The starting design is an antibody Fv that sits against a cold shock domain-containing protein from Gammaproteobacteria, covering a short helical stretch and the strands beside it.

The target sequence: MQRGDEYQPSDNLGGGEKTGSISDMVYSKGYGFIYSPGFDDNIFFHASGVEDNLFNDLHEGMDVCFSVERGNRGLVATGVKKV

The starting Fv: VH: QVQLVQSGAEVRKPGASVKVSCKASGDTFSKSDFSWVRQAPGQGLEWMGSIYPFIGKVAYAQKFQGRVTITADESTSTAYMELSSLRSEDTAIYYCARSNYRDSPFDSWGKGTLVTVSS VL: DIQMTQSPSTLSASIGDRVTITCRASEGVKDELAWYQQKPGKAPKLLIYKGSRLDSGAPSRFSGSGSGTDFTLTISSLQPDDFATYYCQQHLFFRSTFGGGTKLEIK

Backbone model:
């Protein structure tokens, strides 16, 4: 493996804190989606990506802040919390 | 419109296995989770299990754990349910049902597959 | 698994009646409850989801209420097409349970 094949920090889509509102809560499946104006599609988040294990306290329409990462199936929100 | 086309009726002897297929039409497979629900003659609906391809998960009802296997094949847009160690009380209509991955309810149902287990 | 107790098991009613059917969960299920209608020889049909949201294919005389453990399906004015069996279903956290069903018959 050449050194040039190593992970580059610039491949990380997540930067500073983002804000948005919860568009969907899918309690049956343990995930939800966030609308954020800077993104073409709503952003998936899993219950494990919600701070302080507060997934069950989140509701559609709530304002949240979060970080964005690239997952296997697209962008993923992490560090999700109510603002 | 989402259509779910199930495989044809099956007859099996006790102790055998059966595998029922459910083909999703249109562009729905990649956005769908699939569930299997059975109904014995004169009885109510009984959830057997669900597969959630979007997140790579399968869940089974406690009653069927160890006898049922639910799989999905994206290349053929088909979900499968296999029930092993069949008994006469497994005689039922087996439905596949679909939910949108952004949602929870079973908004589309197949027409059902009759499985008859007789000695 | 969460148990769903549906009542009554059979209900006789006349055209034009207001009908209510109840469903109780053994544990809180939030609003993750759906109602289905099934006619003899046919697959179930979705009526209500998330406890109270009417499916676009369901007549407006159907309504749902409740959250947590206690849920109600209401038909405001019974029509001939409404004689069928009704099932509630919880679908919290990857798992699901149906109620025992309510057969709605002509009085």
């Amino acid at each position: 493996m050449q050194r040039g094949d190593e992970y580059q920090p610039s491949d990380n889509l997540g930067g500073g804190e983002k804000t948005g509102s919860i568009s969907d809560m899918v309690y049956s499946k343990g995930y939800g989606f966030i609308y954020s104006p800077g993104f073409d599609d709503n952003i998936f988040f899993h219950a494990s990506g919600v701070e302080d294990n507060l997934f069950n306290d989140l509701h559609e329409g709530m304002d949240v802040c979060f970080s964005v990462e690239r997952g296997n199936r697209g962008l993923v929100a992490t560090g999700v919390k109510k603002v | 419109q989402v259509q779910l086309v199930q495989s044809g009726a099956e007859v099996r002897k006790p102790g055998a296995s059966v595998k029922v297929s459910c083909k999703a039409s249109g562009d729905t497979f990649s956005k769908s989770d699939f569930s299997w629900v059975r109904q014995a003659p004169g009885q109510g609906l009984e959830w057997m299990g669900s597969i959630y391809p979007f997140i790579g998960k399968v869940a089974y009802a406690q009653k069927f754990q160890g006898r049922v296997t639910i799989t999905a094949d994206e290349s053929t847009s088909t979900a499968y349910m296999e029930l092993s160690s069949l008994r006469s009380e497994d005689t039922a209509i087996y439905y596949c049902a679909r939910s949108n991955y952004r949602d929870s309810p079973f908004d589309s149902w197949g027409k059902g597959t009759l499985v008859t287990v007789s000695s | 698994d969460i148990q769903m107790t549906q009542s009554p098991s059979t209900l006789s009613a006349s055209i034009g009646d207001r009908v209510t059917i109840t469903c109780r969960a053994s544990e809180g299920v939030k609003d993750e409850l759906a109602w289905y209608q099934q006619k003899p020889g046919k697959a179930p049909k979705l009526l209500i989801y998330k406890g109270s949201r009417l499916d676009s294919g369901a007549p407006s005389r159907f309504s749902g209420s409740g959250s947590g453990t206690d849920f109600t399906l209401t038909i405001s004015s019974l029509q001939p097409d409404d004689f069928a069996t009704y099932y509630c279903q919880q679908h919290l956290f990857f798992r699901s349970t149906f109620g025992g069903g309510t057969k709605l018959e002509i009085k």

All structures and binding effects here come from computation, not experiment. Binder residues carry H: or L: for the heavy or light chain, and target residues have no prefix. Numbering is sequential along each chain.

The heavy chain surrounds the target's K29, with a salt bridge from H:D33, packing from H:Y52 and hydrogen bonds from CDR-H3. H:F54 and H:I55 lie against Y31 and F44, while H:Y101 and H:R102 cover F33. The light chain gathers around Y27 and S28 and forms salt bridges with E60.

## Candidate 1: L:F93E

What happens to affinity when L:F93E is introduced? Predicted affinity rises.

In CDR-L3, the phenylalanine rests against Y27 and shares a backbone hydrogen bond with S28. Glutamate gives up the packing and bonds backbone to backbone with Y27 instead. Elsewhere, H:F54 settles against R73 and L:K30 against N56, so the benefit may come from a shift in seating more than from the new charge. This candidate becomes the parent, the design on which further mutations are made.

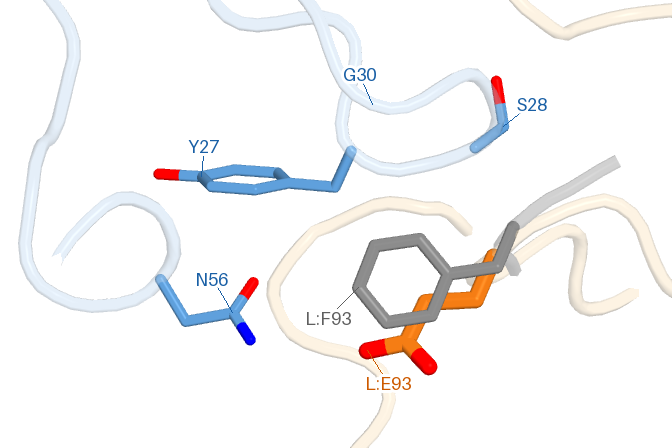
L:F93E with target Y27, S28, G30 and N56, the old side chain in gray, the new one in orange and target residues in blue. Each close-up shows one of several predicted models, with close polar atoms joined by dashes; a bond that most other predictions lack is treated as absent in the text.

## Candidate 2: L:K50V

Is the Fv a worse binder than the parent after L:K50V? Yes, it is predicted to bind worse.

This CDR-L2 lysine hydrogen-bonds to the backbone of M25 and forms a salt bridge with E60. Valine has neither the reach nor the charge for that, a likely reason for the loss, although the candidate cannot be placed reliably on the target. The lysine stays.

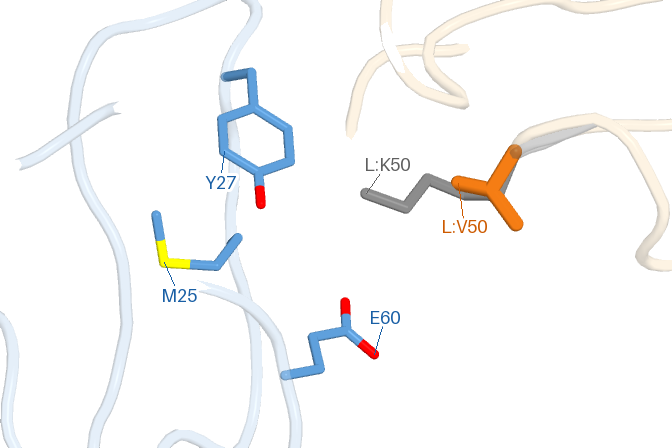
L:K50V laid onto the parent's pose, with target M25, Y27 and E60.

## Candidate 3: H:R102V, L:D31I, L:E93Q

Does a candidate with H:R102V, L:D31I and L:E93Q bind less or more avidly than the parent? Less avidly, by prediction.

In the parent, H:R102 of CDR-H3 lies against F33, L:D31 of CDR-L1 grazes Y27, and L:E93 makes its backbone bond with Y27. A short valine may fail to cover F33, but the candidate has no dependable structure and no single mutation can be blamed. None is kept.

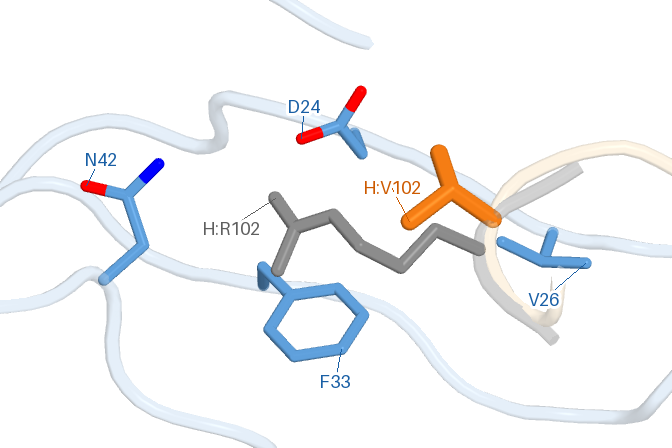
H:R102V with target D24, V26, F33 and N42.

## Candidate 4: L:H91Y

Would the Fv bind better or worse after L:H91Y? Worse, as modelled.

The CDR-L3 histidine sits against S28. The larger tyrosine may fit poorly in the loop as this parent arranges it, but its placement is too uncertain to show that. The parent is unchanged.

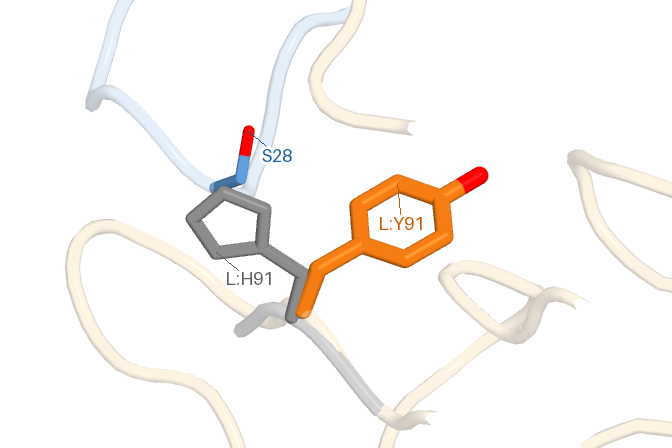
L:H91Y laid onto the parent's pose, with target S28.

## Candidate 5: H:S99E, H:Y101F, L:L92Y

Do H:S99E, H:Y101F and L:L92Y together improve, impair or maintain binding? They are expected to impair it severely.

The parent's H:S99 hydrogen-bonds to K29, the backbone of H:Y101 bonds to Y31, and L:L92 leans on Y27. Glutamate near a lysine sounds attractive, but it could crowd the site or repel H:D33, which already pairs with K29. With no trustworthy pose, the lost hydroxyl of H:Y101 or the bulkier L:Y92 could equally be responsible. All are dropped.

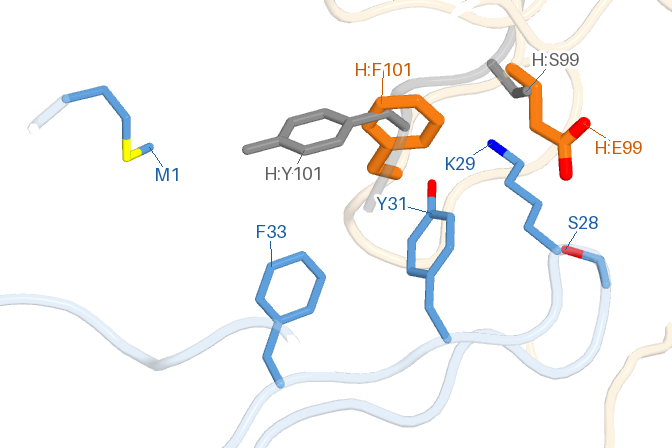
H:Y101F and H:S99E laid onto the parent's pose, with target M1, S28, K29, Y31 and F33.

## Candidate 6: L:S96F

How does affinity respond to L:S96F? Computed affinity rises.

This CDR-L3 serine makes no lasting contact, whereas phenylalanine reaches S28 and packs against it, plausibly filling unused space. H:Y101 also regains its packing with F33, and L:L92 gains a backbone bond with S28. These gains seem to outweigh the loss of H:F54's packing with R73, L:K30's packing with N56 and L:E32's bond to the Y27 backbone. This is the new parent.

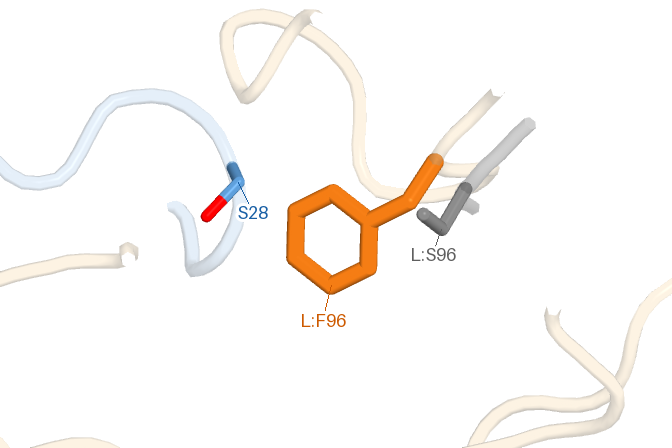
L:S96F with target S28.

## Candidate 7: L:L92I

Does L:L92I leave the Fv a worse binder than the parent? No, it is predicted to bind about the same.

Isoleucine keeps both the packing against Y27 and the backbone bond with S28, as suits an exchange between hydrophobic side chains of equal size. The parent retains leucine.

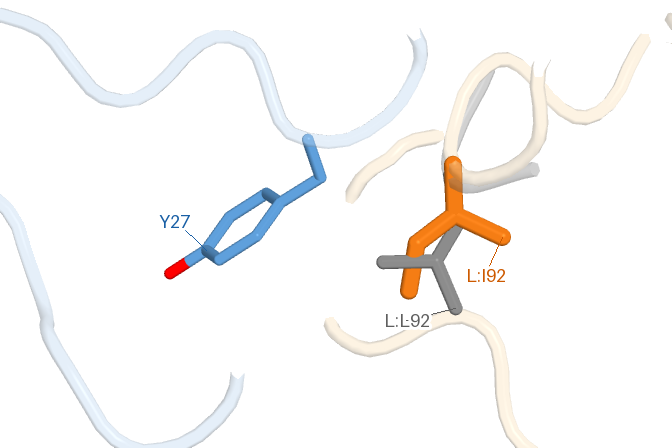
L:L92I with target Y27.

## Candidate 8: H:S30G, L:K30N

With H:S30G and L:K30N, is the target bound less or more avidly? Far less avidly, according to the prediction.

H:S30 in CDR-H1 has no stable contact, while L:K30 in CDR-L1 lies along Y27 and hydrogen-bonds to the backbone of N56. Asparagine is probably too short to do both, though glycine might also loosen CDR-H1. The candidate finds no clear binding position, and neither mutation is kept.

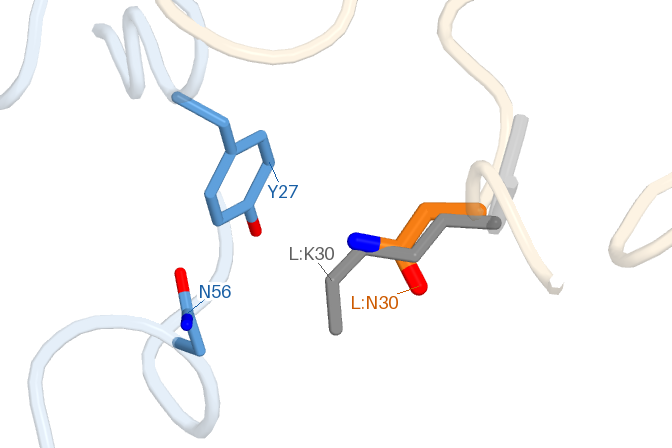
L:K30N laid onto the parent's pose, with target Y27 and N56.

## Candidate 9: H:D33G

Would binding be better or worse after H:D33G? Much worse, as computed.

This CDR-H1 aspartate packs against K29 and pairs with its positive charge. Glycine has no side chain for either job, and no convincing complex emerges. Since the mutation stands alone, it suggests that the enclosed lysine needs its acidic partner, although extra backbone flexibility may contribute. The aspartate stays.

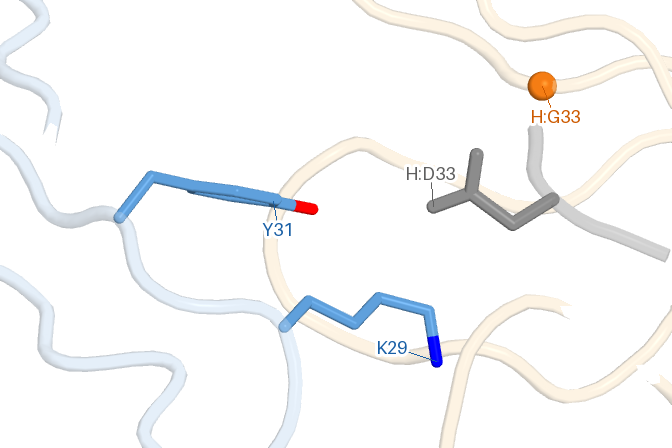
H:D33G with target K29 and Y31.

## Candidate 10: L:L92H

Is L:L92H likely to improve, impair or maintain binding? It is expected to maintain it.

Histidine, like leucine and isoleucine, rests on Y27 and preserves the backbone bond with S28. The position appears to accept medium-sized side chains of differing polarity. The parent stands.

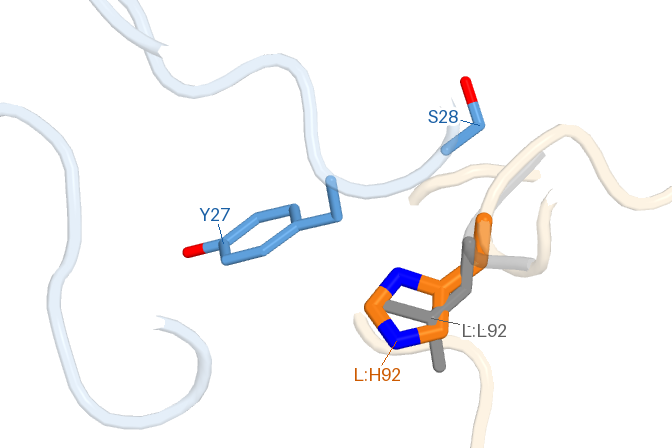
L:L92H with target Y27 and S28.

## Candidate 11: H:P53V, H:S104G

What happens to affinity with H:P53V and H:S104G? Modelled affinity falls.

The CDR-H2 proline only brushes R73, and valine makes no consistent contact. In CDR-H3, glycine loses the serine's hydrogen bond to S28 and hardly meets that residue. The cost could lie in this thinner contact or in altered loop shape, since removing proline and adding glycine both free the backbone. Neither is carried forward.

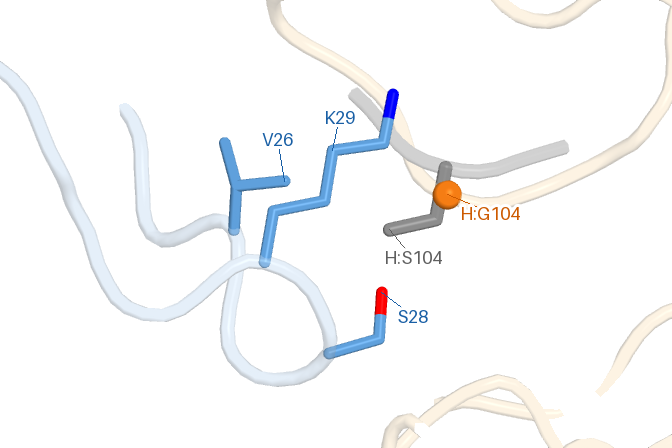
H:S104G with target V26, S28 and K29.

## Candidate 12: H:Y101A

Is the Fv a worse binder after H:Y101A? Yes, it is predicted to bind far worse.

The tyrosine packs against F33 while its backbone bonds to Y31. Alanine could in principle keep that bond, so the missing ring is the likelier cause, though the candidate's own contacts cannot be established. The tyrosine stays.

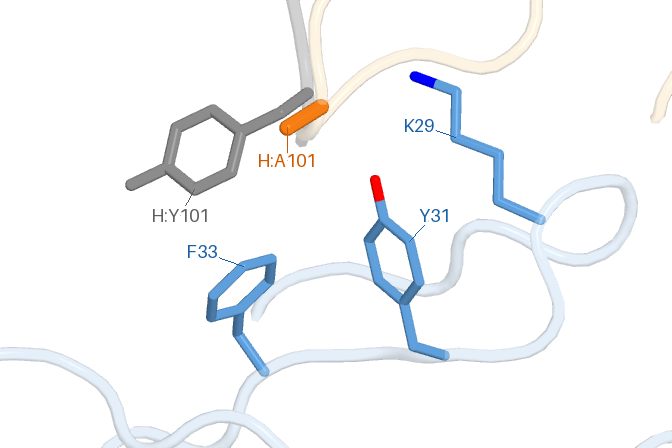
H:Y101A with target K29, Y31 and F33.

## Candidate 13: H:P53N, L:H91Y

Does the candidate carrying H:P53N and L:H91Y bind less or more avidly than the parent? More avidly, as modelled.

Before and after, the heavy-chain position only grazes R73 and the light-chain position only grazes S28, so their contacts explain little. The visible gain is that neighboring H:F54 packs against R73 again. L:H91Y alone is unfavorable in an earlier parent, so either H:P53N outweighs it or its context, which now includes L:F96, suits it better. Both mutations pass into the new parent.

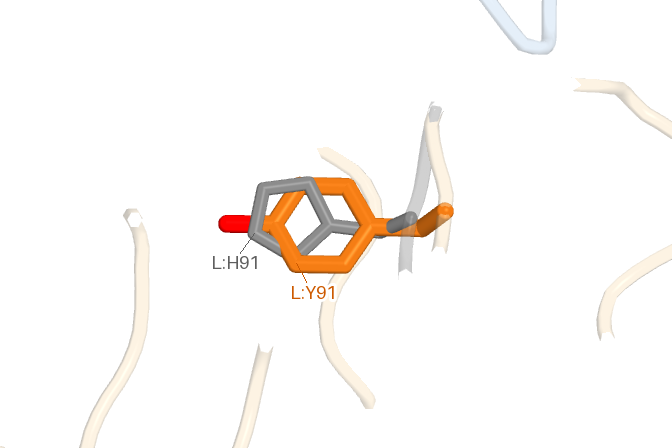
L:H91Y, with no target residue near enough to be drawn.

## Candidate 14: H:N100H, H:R102K, H:D103S

Would the Fv bind better or worse after H:N100H, H:R102K and H:D103S? Better, by prediction.

In CDR-H3, H:H100 and H:S103 keep their predecessors' hydrogen bonds to K29, which use the binder's backbone. H:K102 lies against D24 and F33 as the arginine does, but lacks its salt bridge with D24. These contacts do not explain the gain, and no one mutation can take the credit. All are carried forward.

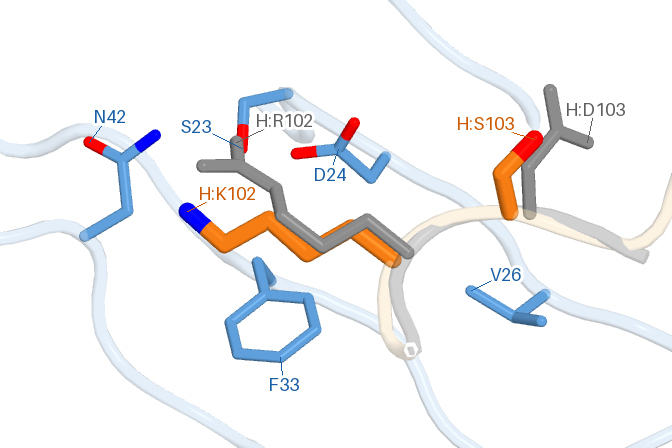
H:R102K and H:D103S with target S23, D24, V26, F33 and N42.

## Candidate 15: H:S32N, H:S104A, L:D31N

Do H:S32N, H:S104A and L:D31N improve, impair or maintain binding? They are expected to maintain it.

Neither CDR1 position engages the target steadily, before or after. Alanine trades the serine's hydrogen bond to S28 for glancing contact with V26, S28 and K29, so that bond appears dispensable in this combination. The parent is retained.

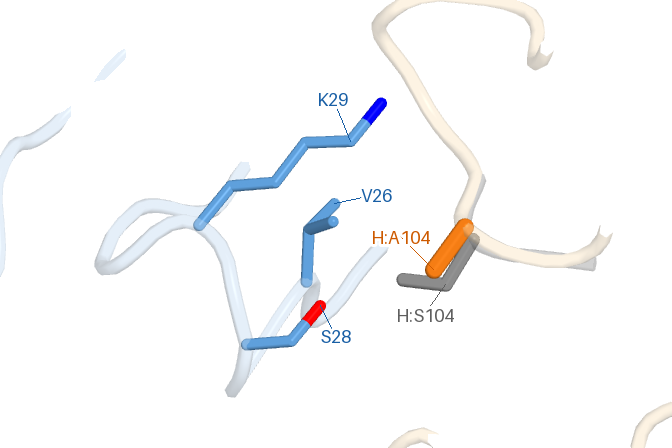
H:S104A with target V26, S28 and K29.

## The resulting design

Which design comes out best? Candidate 14, which is predicted to bind far better than the start and has a confidently modelled interface. It carries H:P53N, H:N100H, H:R102K, H:D103S, L:H91Y, L:F93E and L:S96F.

Its sequence: VH: QVQLVQSGAEVRKPGASVKVSCKASGDTFSKSDFSWVRQAPGQGLEWMGSIYNFIGKVAYAQKFQGRVTITADESTSTAYMELSSLRSEDTAIYYCARSHYKSSPFDSWGKGTLVTVSS VL: DIQMTQSPSTLSASIGDRVTITCRASEGVKDELAWYQQKPGKAPKLLIYKGSRLDSGAPSRFSGSGSGTDFTLTISSLQPDDFATYYCQQYLEFRFTFGGGTKLEIK

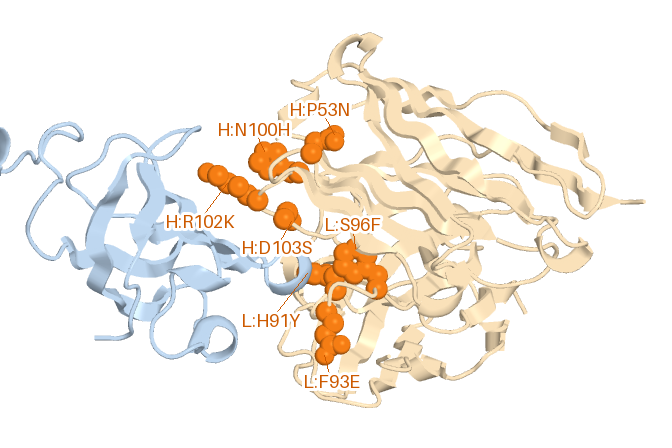
The whole final complex, with the target in pale blue, the binder in pale orange and side chains that differ from the start as orange spheres.

What does this target want from a binder? The predictions favor enclosing K29 with an acid at H:D33, an aromatic ring at H:Y52, a small hydrogen-bonding side chain at H:S99 and the backbone of CDR-H3. Over Y31, F33 and F44, they favor the ring of H:Y101 and a long side chain such as H:K102, whose position needs no salt bridge in this design. The hydrophobic H:F54 and H:I55 complete that cover, though they, like H:Y52, are never varied.

On the light chain, the predictions favor the long L:K30 spanning Y27 and N56, a medium-sized residue at L:L92, glutamate over phenylalanine at L:E93, and a ring at L:F96 to reach S28. They also favor basic residues in CDR-L2 near E60, where L:R53 holds the final salt bridge.

They argue against stripping the side chain from H:D33 or H:Y101 and against putting valine at L:K50. Shortening L:K30, acidifying H:S99 and putting glycine at H:S104 also look risky, though each is seen only alongside other mutations.